User: The target is a Knr4/Smi1-like domain-containing protein from Cystobacterineae.

Target sequence: MLDGLDCRAMAAITNIATQIRQHWLERHLNVQPVAMKELVDAWRSLPGVLPEEYEAFLRIAGLPTDEDAQGFRFWLPGELRATADVLRDAGYGCNATEASVIFVDYFQQSWWYALWVSGPWKGYVSLVLGTKSGNDPRFPLGSLEEFLLAYIKDDEEFLCRGMPKKGEER

Starting minibinder: PKELTLTIENAEGETKTFRVPKSTLKTRSDAAASVKTILQEAEEFDPEGNDMAGLFKFAKELMEVADAQ

Model: All structures and binding effects here are computed predictions, and none of these binders has been made or tested.

User: The first step is V35R/Q40S/A53F. In the binder's first helix, Val35 rests on the target's Phe107, and Gln40 hydrogen-bonds to its Tyr92 and Gly130 backbone. Ala53, in the second helix, grazes target Cys160. What happens?

Model: The set is predicted to be severely damaging, and no reliable complex emerges. Arginine may fit poorly against Phe107, or serine may be too short to replace glutamine, but the swaps can't be judged separately.

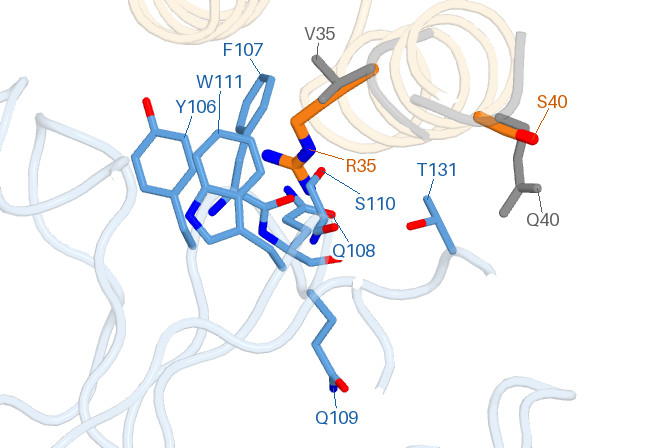
V35R and Q40S laid onto the earlier design's pose near target Phe107 and Thr131, with old side chains gray, new ones orange and target residues blue. The close-ups each come from a single predicted structure, whose polar contacts are dashed; the text counts only contacts that most of the models share.

User: What about E48N? Glu48, in the loop between the binder's helices, just brushes target Lys165.

Model: It is predicted to be tolerated, without a gain, so the parent stays. Asn48 has no lasting target contact, and the glutamate probably contributes little.

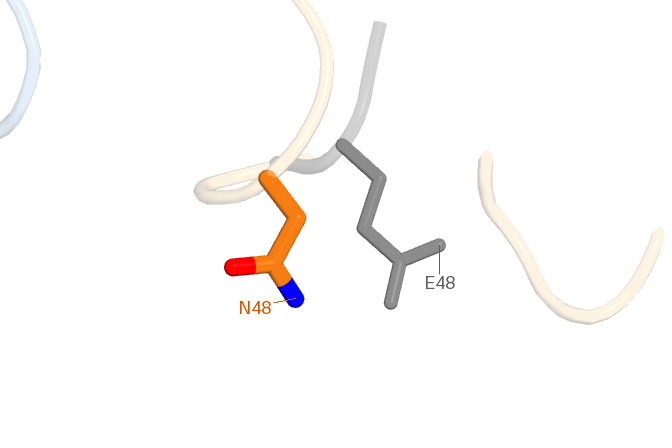
E48N, with no target residue near enough to draw.

User: And K36M? In the first helix, Lys36 hydrogen-bonds to the target's Gln108 backbone and leans on its Ser110.

Model: This swap is predicted to weaken binding. Methionine still touches Ser110 but cannot donate a side-chain hydrogen bond, which likely explains the cost.

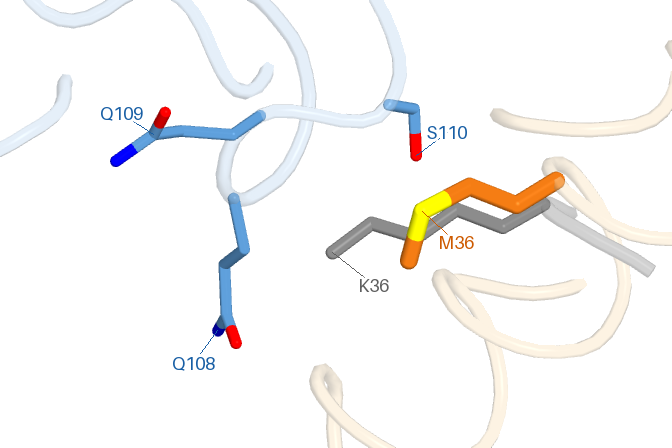
K36M beside target Gln108, Gln109 and Ser110.

User: Met52, in the second helix, sits against target Trp111, Leu129 and Cys160. How does M52F fare?

Model: Predicted binding is essentially unchanged, and the parent keeps methionine. Phe52 holds those contacts and adds target Leu127, so this hydrophobic patch seems to accept either side chain.

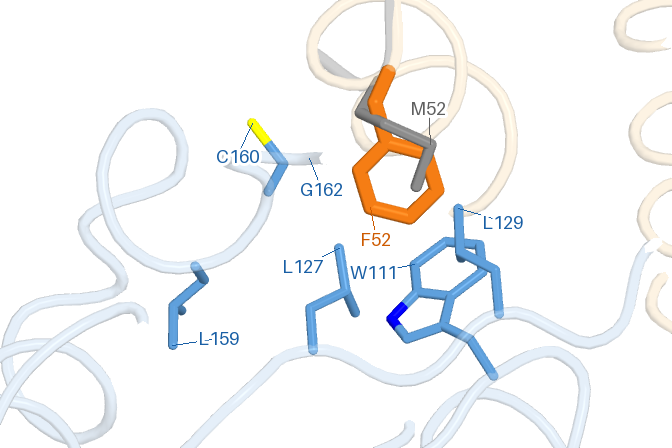
M52F among target Trp111, Leu127, Leu129 and Cys160.

User: What does A53V do, given Ala53's faint contact with target Cys160?

Model: It is predicted to strengthen binding, and this design becomes the parent. Val53 lies against Glu156 and Glu157 on a target helix, probably covering surface that alanine is too small to reach.

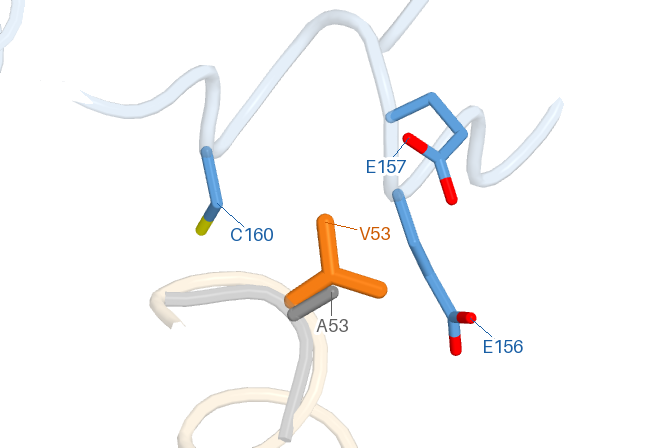
A53V next to target Glu156, Glu157 and Cys160.

User: Next is A32Y/P47H/F56G. Ala32, in the first helix, touches target Phe107 and Gln108, and the loop's Pro47 skims target Ser133. Phe56, in the second helix, nestles among the target's Phe72, Tyr106, Trp111, Glu156 and Cys160.

Model: The predicted effect is strongly negative, with no dependable docking. Glycine would empty an aromatic pocket and loosen the helix, while tyrosine could crowd Phe107, though neither cause is isolated.

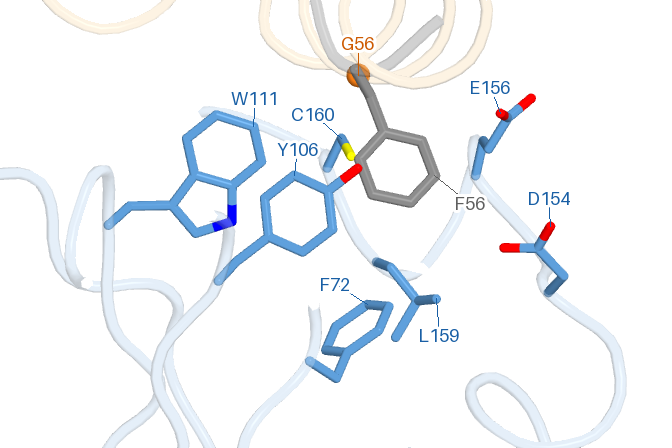
F56G facing target Phe72, Tyr106, Trp111 and Cys160.

User: How about R28H/E48M/K60L? The first helix's Arg28 forms a salt bridge with target Glu67 and hydrogen-bonds to the backbone of its Asp68 and Ala69. Glu48 grazes target Lys166, and the second helix's Lys60 pairs with target Asp154 and Glu156.

Model: This variant is predicted to bind far worse, and its placement is uncertain. Losing positive charge opposite both acidic patches is a plausible reason, although the blame can't be divided.

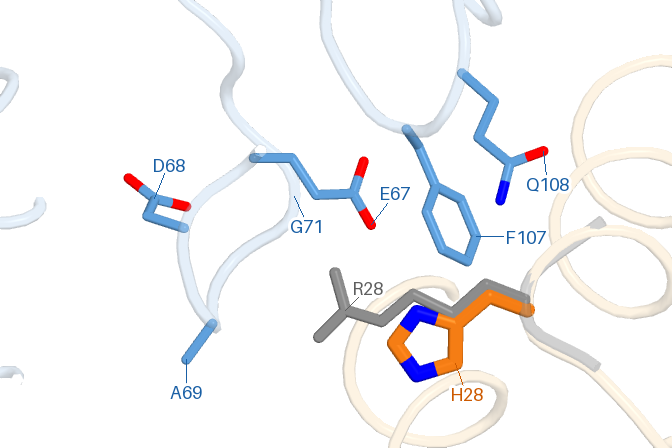
R28H near target Glu67, Asp68 and Ala69.

User: Ala59, in the second helix, lies against target Phe107. What comes of A59E?

Model: It is predicted to diminish binding sharply. Glu59 meets target Tyr106 and Phe107 and hydrogen-bonds to Ser110, but the binder's Ser29 and Gln40 lose their bonds to target Gln108 and Gly130. A larger, charged group beside these rings probably shifts the fit.

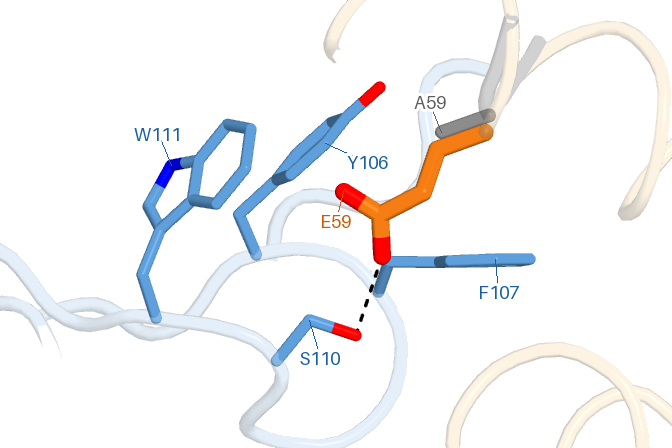
A59E by target Tyr106, Phe107 and Ser110.

User: What about K36H/V53R/M63V? Lys36 contacts target Gln108 and Ser110, Val53 meets target Glu156 and Glu157, and Met63, in the second helix, covers target Gln70, Gly71 and Phe107.

Model: Together they are predicted to weaken binding. His36 keeps the Gln108 bond, and Arg53 gains contacts including a salt bridge to target Glu168. However, Val63 retains only Phe107, binder Gln40 loses its hydrogen bonds, and binder Met52 leaves Cys160. Those losses may outweigh the gains.

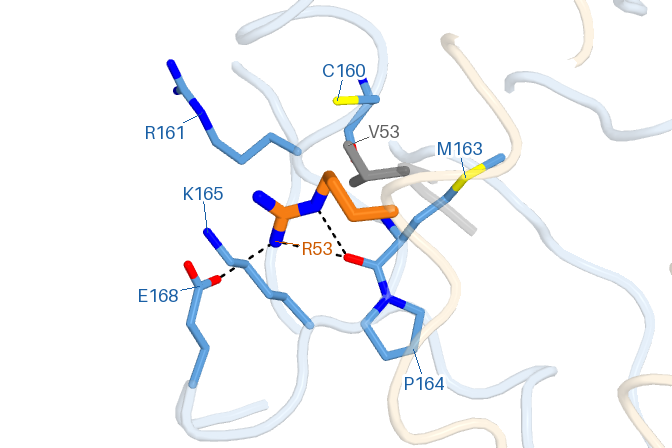
V53R near target Cys160, Lys165 and Glu168, with the old binder laid onto the new pose.

User: Ala31, in the first helix, also touches target Phe107. What does A31L do?

Model: It is predicted to be very damaging. Leu31 still meets Phe107, while binder Ala32 loses target Gln108. That small change hardly explains the drop, but leucine may hold the helix too far out.

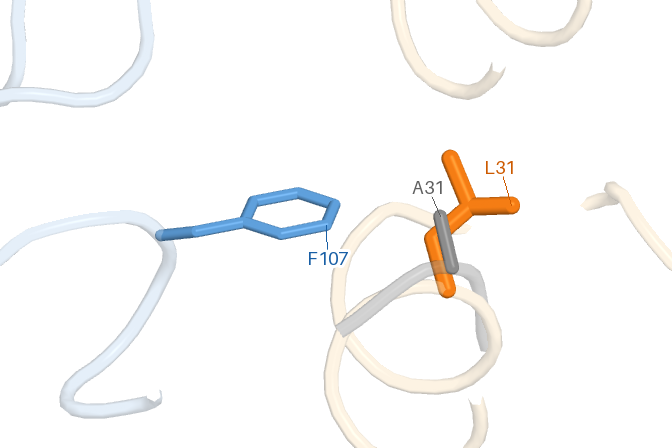
A31L beside target Phe107.

User: And A59R, replacing the second helix's alanine against target Phe107?

Model: Predicted binding is much worse. Arg59 touches target Tyr106 and Phe107, but the binder's Ala32, Gln40 and Met63 lose target Gln108, Gly130 and Gly71, respectively. Since glutamate also fares badly, bulk or buried charge of either sign looks like the problem.

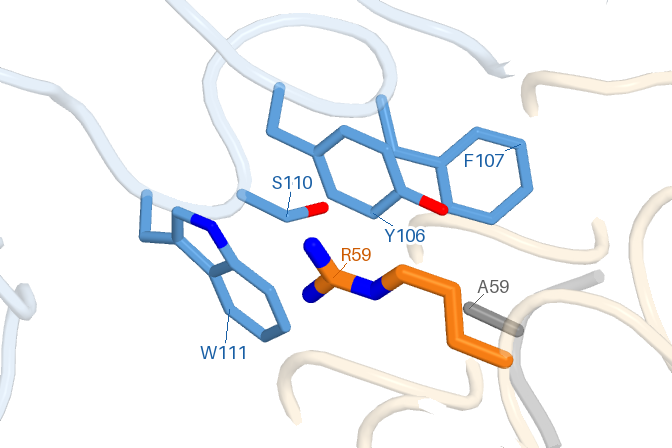
A59R by target Tyr106, Phe107 and Trp111.

User: How does A31W fare, in place of the first helix's alanine on target Phe107?

Model: The predicted effect is heavily negative. Trp31 makes only glancing contact with Phe107, and binder Gln40 loses target Gly130. Along with leucine, this suggests there is little spare room.

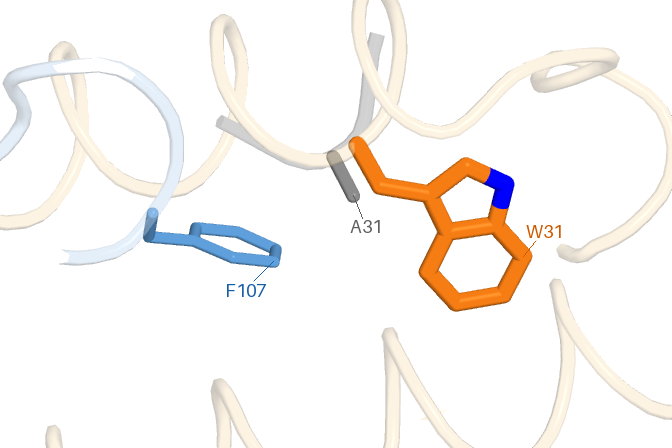
A31W beside target Phe107.

User: Next comes R28K/E48Q/A59D. Arg28 holds target Glu67, Asp68 and Ala69, Glu48 brushes target Lys166, and Ala59 rests on target Phe107.

Model: The combination is predicted to diminish binding. Lys28 keeps the salt bridge but not the backbone bonds, Gln48 reaches target Met163, and Asp59 hydrogen-bonds to target Ser110. Binder Ala31 and Ala32 come off Phe107, so the first helix may be displaced, though no single swap can be blamed.

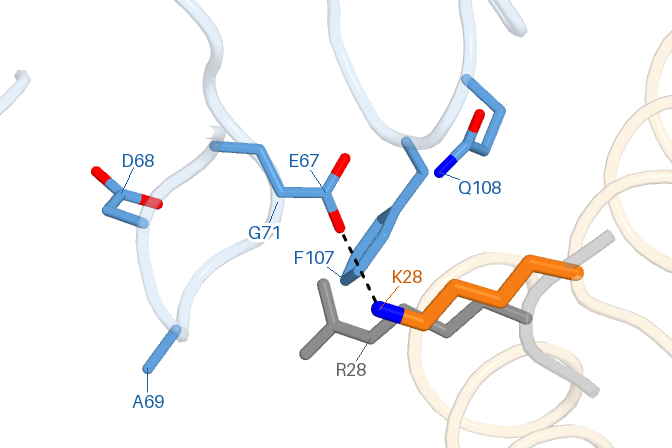
R28K near target Glu67, Asp68, Ala69 and Gln108.

User: What about F56Y? Phe56 fills the pocket of target Phe72, Tyr106, Trp111, Glu156 and Cys160.

Model: It is predicted to boost binding and is carried into the parent. Tyr56 preserves that packing and adds hydrogen bonds to target Gln70 and Asp154. Its hydroxyl appears to suit the pocket's polar rim.

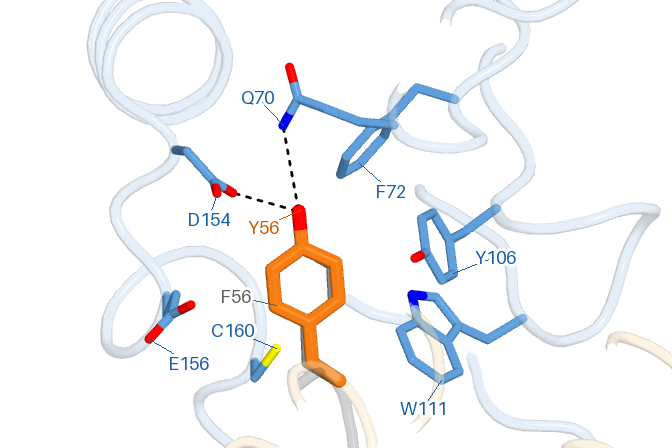
F56Y among target Gln70, Phe72, Tyr106, Trp111 and Asp154.

User: Glu43, in the first helix, touches target Thr131 and hydrogen-bonds to its Lys132 and Ser133. What happens with E43S?

Model: The swap is predicted to be neutral, leaving the parent as it is. Ser43 still touches Thr131 and bonds to Ser133 through its own backbone, so the long acidic side chain seems dispensable.

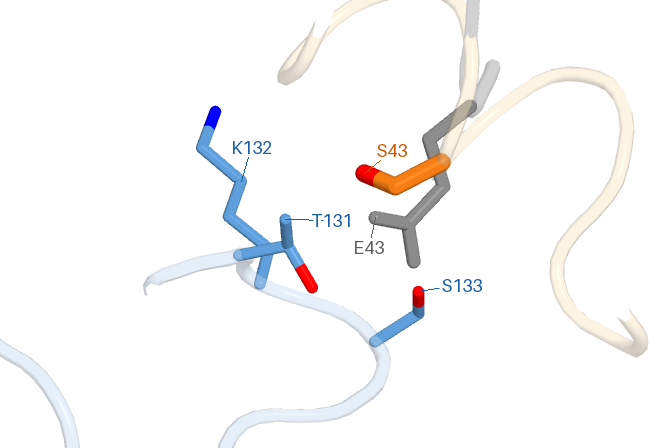
E43S alongside target Thr131, Lys132 and Ser133.

User: And Y56V, where Tyr56 fills the aromatic pocket and bonds to target Gln70 and Asp154?

Model: This design is predicted to bind worse. Val56 keeps target Trp111, Glu156 and Cys160, but loses Phe72, Tyr106 and the hydrogen bonds. It likely leaves the pocket partly empty.

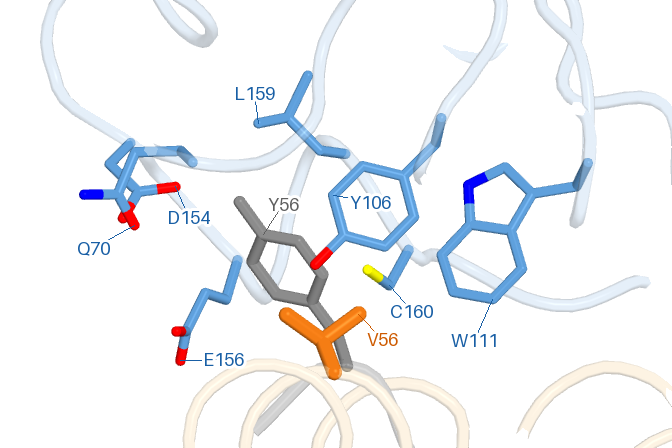
Y56V facing target Tyr106, Trp111, Glu156 and Cys160.

User: What of R28K/A32I/Y56H? Arg28 grips the target's Glu67 loop, Ala32 meets its Phe107 and Gln108, and Tyr56 occupies its aromatic pocket.

Model: The set is predicted to weaken binding greatly, and no trustworthy arrangement results. Lysine offers fewer hydrogen-bond donors, isoleucine may crowd Phe107, and histidine is shorter than tyrosine; any could contribute.

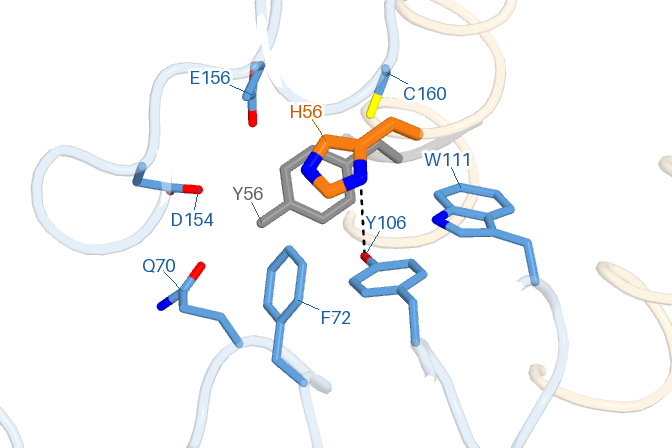
Y56H among target Phe72, Tyr106, Trp111 and Asp154.

User: How about E43S/E48R/D51F? Glu43 contacts target Thr131, Lys132 and Ser133, while the loop's Glu48 and the second helix's Asp51 have no persistent target partners.

Model: The set is predicted to be advantageous and becomes the parent. Ser43 keeps Thr131 and Ser133, Arg48's backbone hydrogen-bonds to target Arg138 and Met163, and Phe51 makes no stable target contact. The binder's Leu39, Gln40 and Val53 gain packing against target Leu129, Thr131 and Cys160, respectively, though Arg28 loses Asp68 and Met63 loses Gly71. E43S alone is neutral, so the benefit probably involves the other swaps, perhaps by reseating the loop.

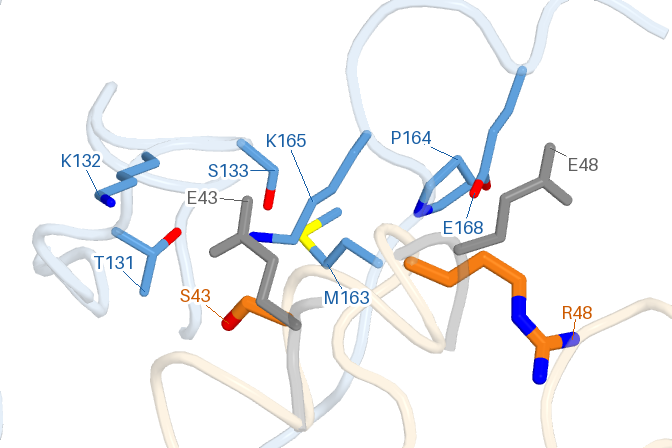
E43S and E48R near target Thr131, Ser133, Met163 and Glu168.

User: Which design is best overall?

Model: The one carrying E43S/E48R/D51F/A53V/F56Y. It has a confidently modelled interface and is predicted to bind far better than the start.

Final sequence: PKELTLTIENAEGETKTFRVPKSTLKTRSDAAASVKTILQEASEFDPRGNFMVGLYKFAKELMEVADAQ

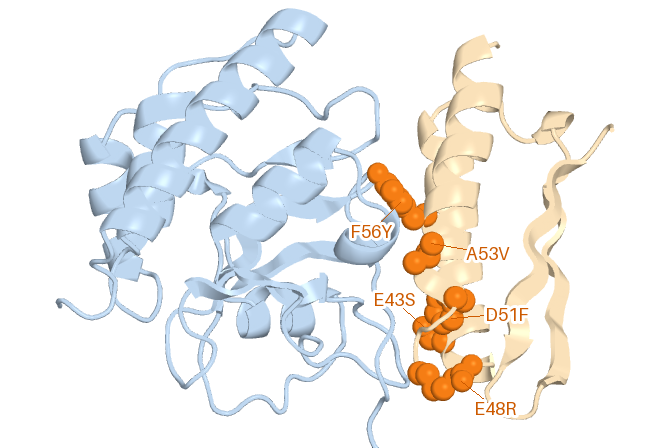
The final complex, with the target pale blue, the binder pale orange and side chains that differ from the start as orange spheres.

User: What does this target want from a binder?

Model: The predictions favor two helices fitted closely around the target's Phe107, with alanine at binder positions 31 and 59, supported by Ala32, Val35 and Met63. They favor an aromatic at binder position 56, with tyrosine best of those tried because it can also reach target Asp154. Nearby, binder position 52 takes methionine or phenylalanine against target Trp111, and valine improves on alanine at 53.

Around this core, the preferred designs keep binder Arg28 and Lys60 opposite acidic patches, a hydrogen-bond donor at 36, and Gln40 near target Tyr92 and Gly130, although only position 36 is varied alone. Binder positions 43 and 48 are more forgiving. The predictions argue against bulk at 31, large or charged side chains at 59, and a small residue at 56, and they give little reward for new contacts that cost existing ones.